Target, a bacterial SET domain-containing protein: MNQGAALYIHPGVKVRPCAWGYGVFTDAFIKAGDLIEECHYVKLPRAHSQNPQLQDYVFQLQWAANEAPREGEWVALVLGYGMIYNHAREPNTAYHREVARDLFCYHALRDIHPGEQLCISYGEDWWMSREQGVPA

Starting nanobody, numbered sequentially along its chain: EVQLVESGGRLVRTGGSLRLSCAASGLTSSNYTDSWFRQAPGKEREVVADIYSLVGVTWHADFVKGRFTISRDNAKNTVYLQMNSLKPEDTAVYYCARIDISGKNEYIHWGQGTQVTVSS

Predicted complex (target, then binder):
């Protein structure tokens, strides 16, 4: 990794059209546990994200333990390819927050082969409530 | 509900060593980041180190790099902070936190904190 360099994205990873819009795919093998992408994000108040066009893309940010404060809650617009990863019931990709650099970091949950789509979990309730299928 | 309990904070001399522990209990997802933060009097809380549960990736702040090491014992559901070469400026309350990821939602859980005091 280059010191002071741009955020990482795996060189085989590409955005391609798919049945429901766009998705993230790989042209290369990605080993289980490998870093896929490091993303900055833009934070905005939840109240400003009620636009239906945004609601499918935002990530919910909560800092209060086990309670859901309403005012001052934030959503993240994750940059790079961060908002393009589609859902799968059995995802091959997961993200986490790297607190220190304030990033969303995506990594492989298993070996991912050329041609596969990189999918995360949006949560079962998200998928069922919207009736929008993302191919597994 | 996740509960986090820190332990191990005490008074030590400059150059000394200390290990902090954070025992987690309660229901959590399998996808989380555990973090150590610290807060000195009159200062803002700052992140010290992170460890990601699913693949074990770690990060350490520049001001502790080479001196502090975060680690995790999965069997005990416990995260540690090994603190070496302690300096007076390391004096702070140390908190552990878990950032729990469920779908596109995150939740943060905090411990109560443990005091570390480094004397000259």
């Amino acid at each position: 990794m280059n010191q002071g360099a741009a955020l990482y994205i795996h060189p085989g990873v590409k955005v391609r059209p798919c049945a429901w819009g766009y998705g993230v795919f790989t042209d290369a093998f990605i080993k289980a546990g490998d870093l896929i992408e490091e993303c900055h994000y833009v934070k905005l108040p939840r109240a400003h994200s009620q636009n239906p066009q945004l609601q499918d893309y935002v990530f919910q940010l909560q800092w209060a333990a086990n309670e859901a404060p309403r005012e001052g809650e934030w959503v993240a617009l994750v940059l790079g390819y961060g908002m393009i990863y589609n859902h799968a019931r059995e995802p091959n990709t997961a993200y986490h927050r790297e607190v220190a650099r304030d990033l969303f970091c995506y990594h492989a949950l298993r070996d991912i082969h050329p041609g596969e789509q990189l999918c995360i979990s949006y949560g079962e309730d998200w998928w069922m409530s919207r009736e929008q299928g993302v191919p597994a | 509900e996740v509960q986090l309990v820190e332990s191990g904070g005490r008074l030590v001399r400059t150059g000394g060593s200390l290990r902090l522990s954070c025992a987690a209990s309660g229901l959590t997802s399998s996808n989380y980041t555990d973090s150590w933060f610290r807060q000195a009097p009159g200062k803002e809380r700052e992140v010290v180190a992170d460890i990601y549960s699913l693949v074990g990736v770690t990060w350490h702040a520049d001001f502790v790099k080479g001196r502090f090491t975060i680690s995790r014992d999965n069997a005990k559901n416990t995260v540690y902070l090994q603190m070496n070469s302690l300096k007076p400026e390391d004096t702070a309350v140390y908190y552990c936190a878990r950032i729990d990821i469920s779908g596109k939602n995150e939740y943060i859980h905090w411990g109560q904190g443990t005091q570390v005091t480094v004397s000259s």

All structures and binding changes described here are computed predictions, not laboratory measurements.

## Variant 1: T33→D

What happens when the binder's T33, in CDR1, becomes aspartate?

Result: Computed binding is essentially unchanged, and the starting design remains the running best. T33 hydrogen-bonds to the backbone of target R97, whereas D33 bonds to and rests against target H96, which binder I101 now also touches. The exchange appears to be an even one.

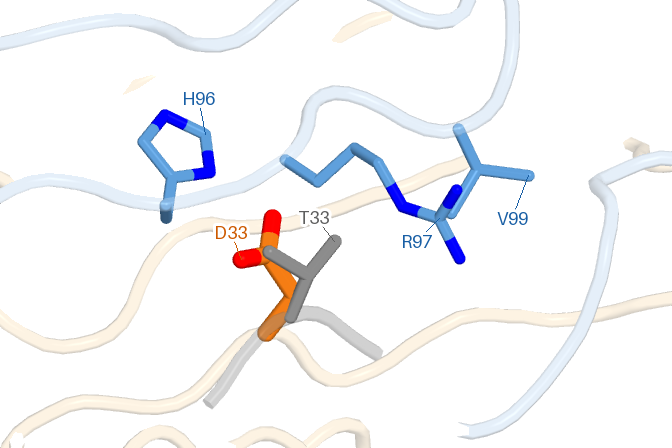
T33→D beside target H96, R97 and V99, with the old side chain in gray, the new one in orange and target residues in blue. Each close-up shows one of several predicted models, with close polar atoms joined by dashes; the text goes by what most predictions agree on, which may be fewer bonds.

## Variant 2: E106→L

How does the binder fare with leucine in place of E106 in CDR3?

Result: Predicted affinity falls, and the mutation is dropped. E106 pairs its backbone with target Q60 and Q62, lies against L61 and forms a salt bridge with R97. Leucine cannot be placed reliably in the model, but a nonpolar side chain is plausibly a poor partner for that arginine.

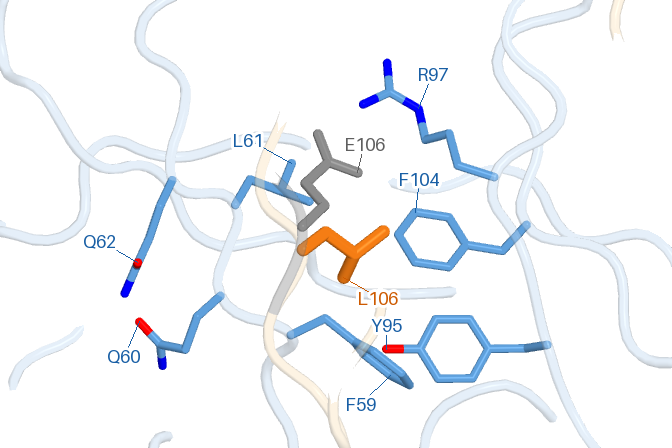
E106→L among target Q60, L61, Q62, Y95 and R97.

## Variant 3: V55→G

What follows from removing the side chain of binder V55, in CDR2?

Result: The mutation is predicted to be tolerated, with no gain, so valine stays. V55 sits against target G33 and H107, while glycine makes no lasting contact. Those interactions seem to contribute little.

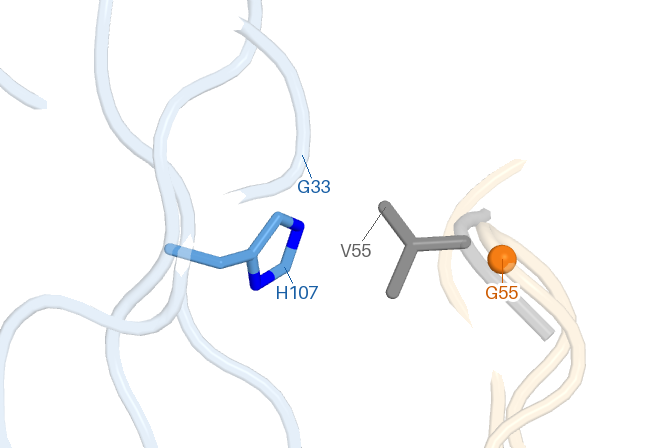
V55→G beside target G33 and H107.

## Variant 4: N105→D

What does a negative charge do at binder position 105, in CDR3?

Result: Computed binding goes up, and N105→D enters the running best. Both side chains rest on target Q60. The aspartate also lies near target D125, and binder D50 now sits near target E98. Like charges ordinarily repel, so these contacts do not explain the gain.

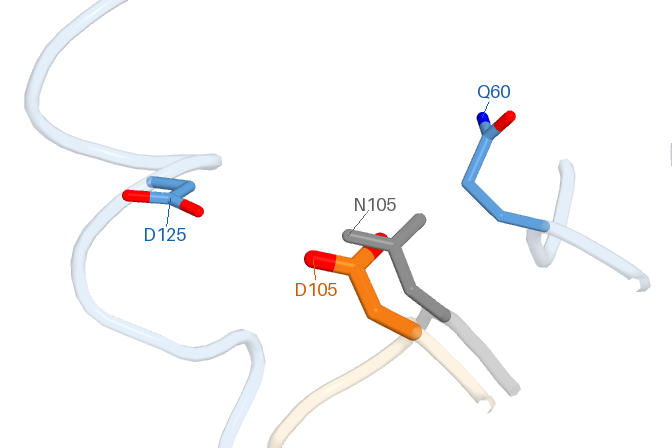
N105→D with target Q60 and D125.

## Variant 5: T33→R and Y107→K

How does the binder respond to two basic residues, T33→R in CDR1 and Y107→K in CDR3?

Result: The pair is computed to be strongly unfavorable and is discarded. In the running best, T33 bonds to the backbone of target R97 and Y107 leans on target Q62. The variant has no dependable modelled arrangement. A bulky arginine might crowd or repel target R97, but neither mutation can be blamed individually.

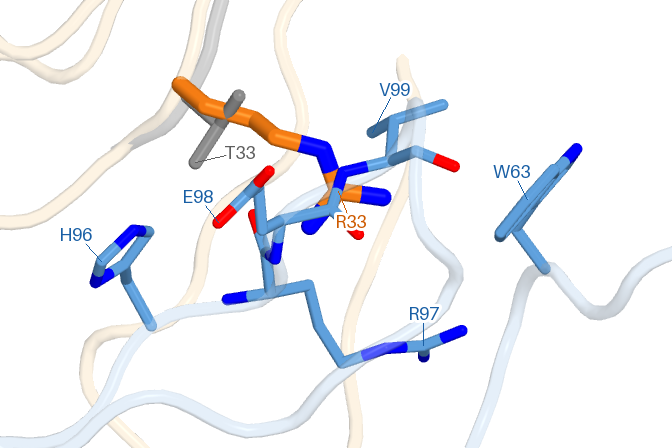
T33→R, overlaid on the earlier design's pose, near target H96, R97, E98 and V99.

## Variant 6: S35→G and G103→R

What comes of combining S35→G in the binder's CDR1 with G103→R in CDR3?

Result: Predicted affinity falls sharply, and neither mutation is kept. Beforehand, S35 only grazes target V99, and the G103 backbone hydrogen-bonds to target Y95. How the variant sits is uncertain. Arginine may not fit the space or backbone shape that glycine allows, though S35→G could also contribute.

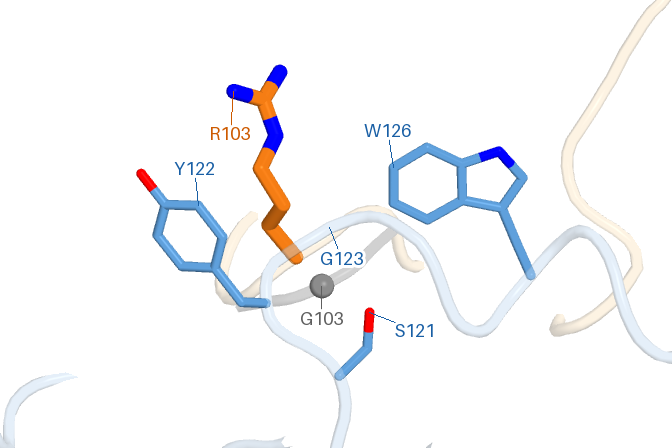
G103→R with target S121, Y122, G123 and W126.

## Variant 7: E106→G

What if the binder's CDR3 residue E106 is cut back to glycine?

Result: This is predicted to be severely damaging, so glutamate stays. In the running best it contacts target L61 and Q62, bonds to the backbone of Q62 and W63, and pairs with the charge of R97. The variant's contacts cannot be assigned with confidence. Glycine presumably sacrifices the side-chain interactions and loosens the loop as well.

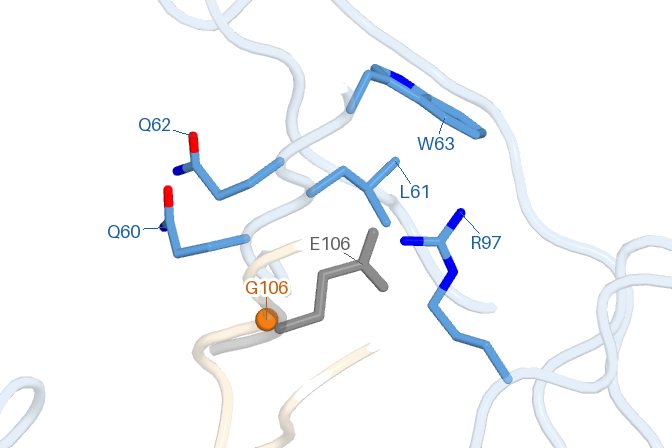
E106→G with target Q60, L61, Q62, W63 and R97.

## Variant 8: E106→N

How does asparagine compare with glutamate at the same binder position?

Result: Computed binding holds level, and the running best keeps E106. The salt bridge disappears, but N106 hydrogen-bonds to target Y95 and R97 and pairs its backbone with Q60 and Q62. Several contacts elsewhere also shift. This suggests that hydrogen bonding can stand in for a negative charge here.

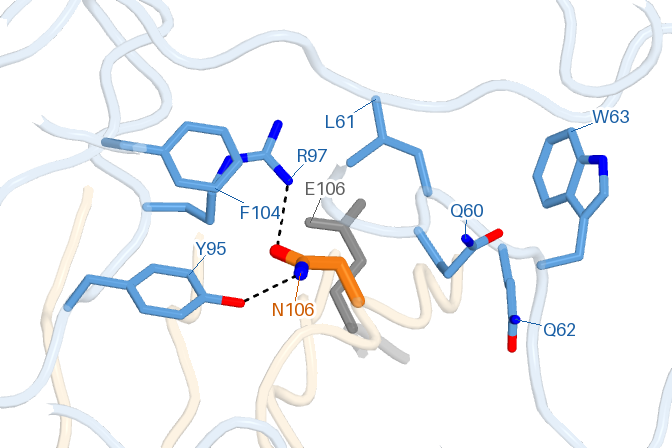
E106→N among target Q60, L61, Q62, Y95 and R97.

## Variant 9: D50→Y

What is the effect of replacing binder D50, in CDR2, with tyrosine?

Result: Computed binding goes down, and D50 is retained. Although close to the like-charged target E98, aspartate hydrogen-bonds to the backbone of V99 and A100. Tyrosine instead touches and bonds to E98. Binder T33 also loses its bond to target R97, while binder V47 and I99 lose their packing on target V99 and R97, respectively. The large ring probably disturbs the surrounding fit.

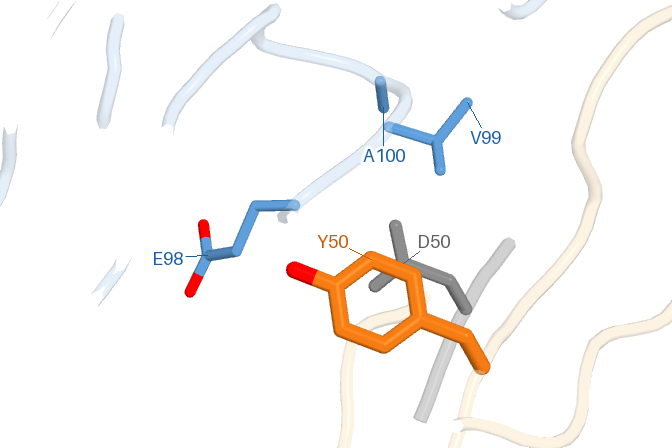
D50→Y beside target E98, V99 and A100.

## Variant 10: W59→N

How does the design fare when binder W59, in CDR2, becomes asparagine?

Result: Predicted affinity rises, and W59→N joins N105→D in the running best. Tryptophan lies against target A100 and R101, whereas asparagine contacts E98 and hydrogen-bonds to it. The close approach of like charges between binder D50 and target E98 also disappears. A small amide seems to suit this acidic spot.

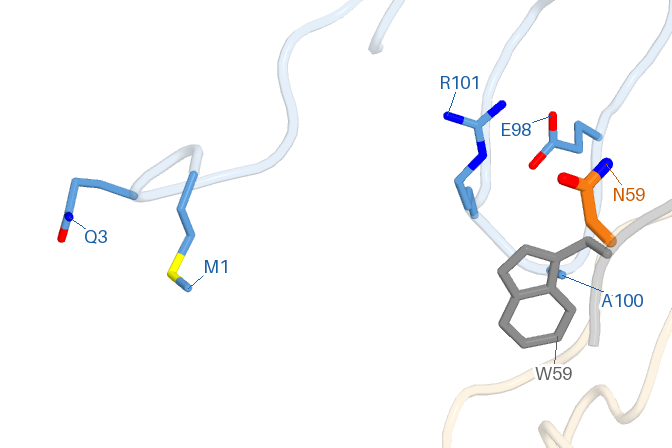
W59→N near target E98, A100 and R101.

## Variant 11: I108→L

Does it matter whether binder position 108, in CDR3, holds isoleucine or leucine?

Result: The swap is computed to be neutral and is not adopted. I108 touches target Q62 and pairs its backbone with W63. L108 instead packs against W63, and binder S35 settles onto target V99. The gains and losses apparently cancel.

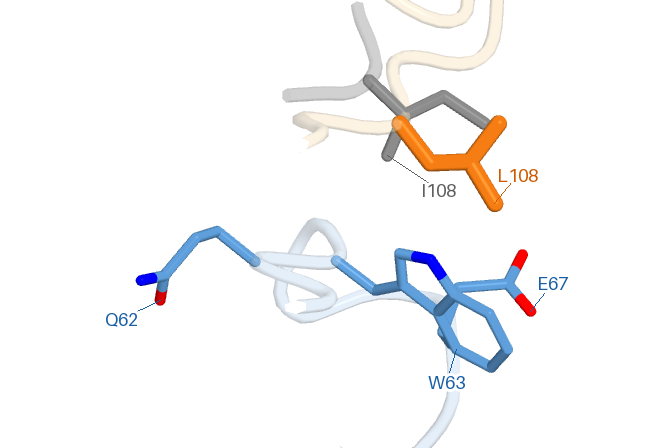
I108→L with target Q62, W63 and E67.

## Variant 12: Y107→F and I108→L

What happens when I108→L is accompanied by Y107→F, next to it in the binder's CDR3?

Result: The pair is predicted to be advantageous, and both mutations enter the running best. Y107 rests on target W63, while F107 only brushes Q62. L108 gives up the backbone pairing with target W63 but bonds to Q62 and contacts Q62, W63 and P69. Binder framework residue F37 also reaches W63, although binder E106 loses its backbone pairing with Q60 and Q62. Since I108→L alone is neutral, the gain seems to need Y107→F, by itself or together with leucine.

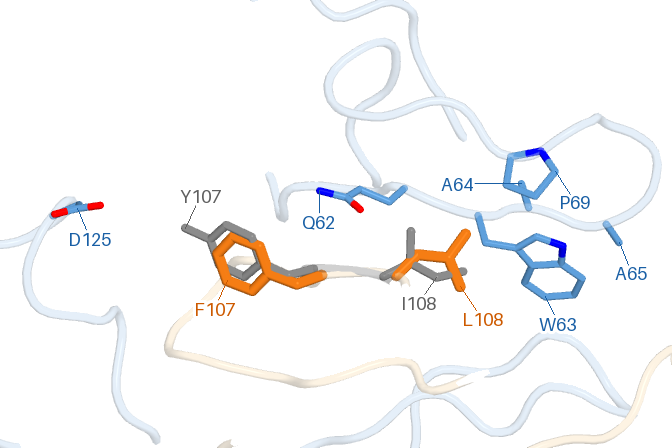
Y107→F and I108→L with target Q62, W63 and P69.

## Variant 13: Y52→N and E106→D

How does the binder do with two shorter side chains, Y52→N in CDR2 and E106→D in CDR3?

Result: Predicted affinity stays about the same, and the running best stands. N52 keeps the tyrosine's contact with target H96 but not H107. D106 preserves the salt bridge to target R97, bonds to Y95 and restores backbone pairing with Q60 and Q62, while binder L108 loses hold of Q62. Each mutation may be harmless, or one may offset the other.

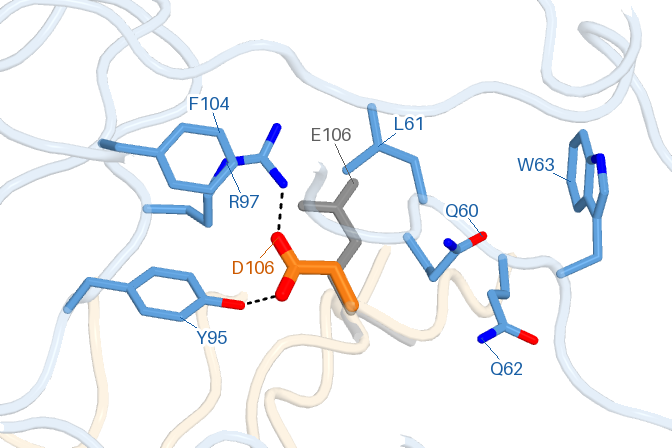
E106→D among target Q60, L61, Q62, Y95 and R97.

## Variant 14: V55→N

What does a polar asparagine do in place of binder V55, in CDR2?

Result: Computed binding hardly moves, so V55 remains. Valine's packing against target G33 and H107 gives way to a glancing touch on G33. As with glycine, the position appears to matter little.

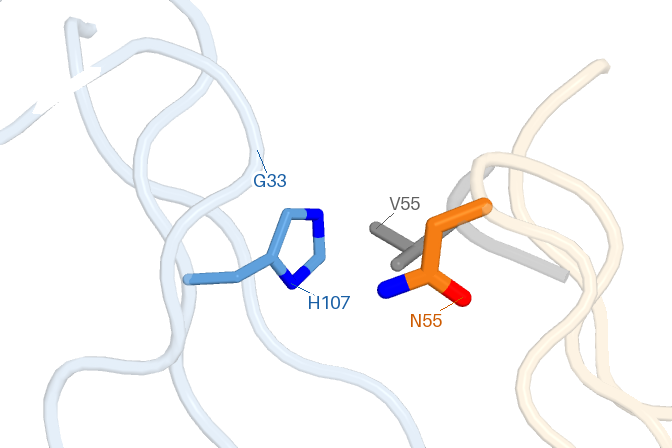
V55→N beside target G33 and H107.

## Variant 15: Y52→T

What if binder Y52, in CDR2, becomes threonine?

Result: The mutation is computed to be unfavorable and is set aside. Tyrosine spans target H96 and H107, but threonine reaches only H96. Binder L54 picks up H107 and binder N59 bonds to target R101, yet binder S35 and E106 lose contacts with target V99 and Q62, respectively. Because N52 also lacks the H107 contact in a tolerated variant, these wider shifts may be part of the cost.

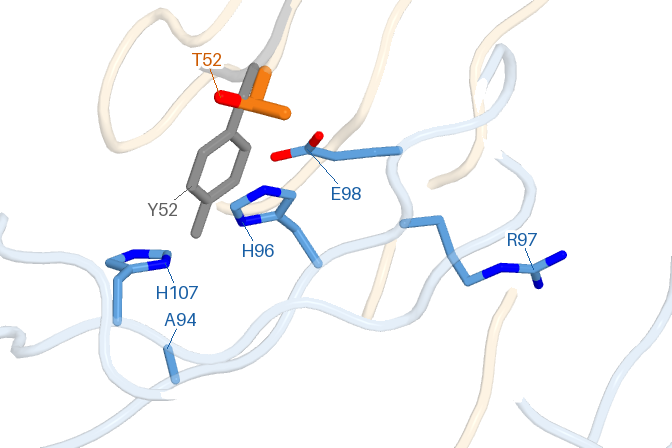
Y52→T near target H96, E98 and H107.

## Variant 16: T33→S and L54→I

How do two conservative binder mutations, T33→S in CDR1 and L54→I in CDR2, play out?

Result: Predicted affinity falls, and neither is carried forward. S33 keeps threonine's bond to the backbone of target R97, and I54 packs against target L109, which leucine scarcely reaches. Binder S35 loses its packing on target V99, but the contacts give no clear explanation or single culprit.

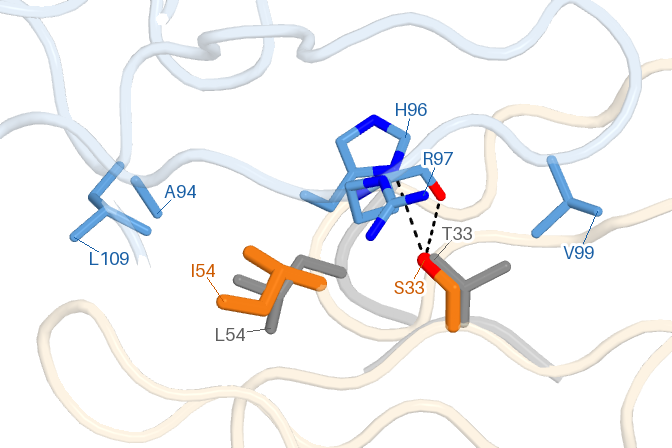
T33→S and L54→I with target H96, R97, V99 and L109.

## Variant 17: N59→W

What happens if tryptophan returns to binder position 59, in CDR2, now that CDR3 has changed?

Result: Computed binding goes down, so N59 stays. Tryptophan rests on target A100 and forfeits asparagine's hydrogen bond and packing with E98. Together with variant 10, this supports the inference that the amide's fit with E98 is useful.

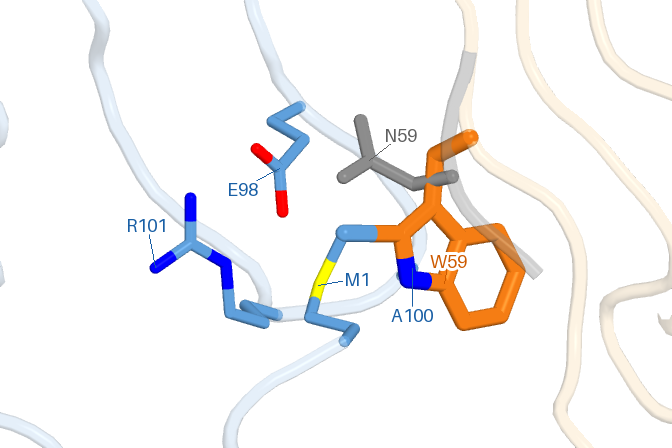
N59→W near target E98, A100 and R101.

## What the predictions favor

The best design is variant 12, which carries W59→N, N105→D, Y107→F and I108→L. Its predicted binding is far better than that of the starting nanobody.

Its sequence: EVQLVESGGRLVRTGGSLRLSCAASGLTSSNYTDSWFRQAPGKEREVVADIYSLVGVTNHADFVKGRFTISRDNAKNTVYLQMNSLKPEDTAVYYCARIDISGKDEFLHWGQGTQVTVSS

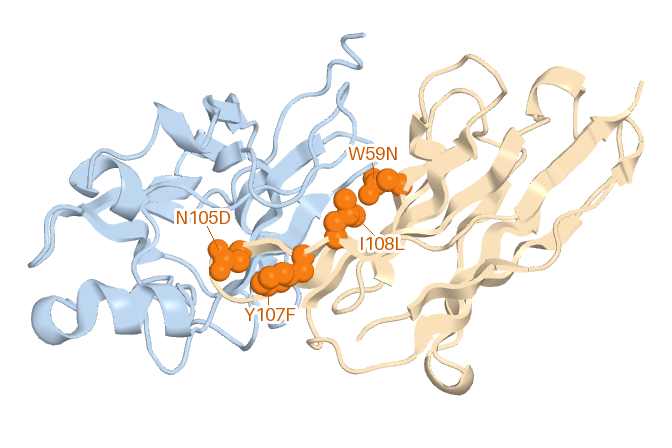
The whole final complex, with the target in pale blue, the binder in pale orange and side chains that differ from the start as orange spheres.

The predictions favor a binder that engages two target stretches, Q60 to W63 and Y95 to A100, with extensive hydrogen bonding to their backbone. Binder position 106 bridges them and does best with a polar side chain that reaches target R97: glutamate, asparagine or, tested only alongside another mutation, aspartate. Nearby, aspartate is preferred to asparagine at 105 for reasons the contacts leave open, and the hydrophobic pair F107 and L108 is favored beside target Q62 and W63. Binder K104 also bonds to the target backbone, but its importance is untested.

In CDR2, the predictions favor compact polar residues, D50 and N59, facing target E98 to A100, and tyrosine over threonine at 52, against target H96 and H107. Position 55 is permissive.

They argue against leucine and especially glycine at 106, and against the large aromatics Y50 and W59. The pairs T33→R with Y107→K and S35→G with G103→R carry heavy predicted penalties, and even the conservative T33→S with L54→I is computed to be unfavorable.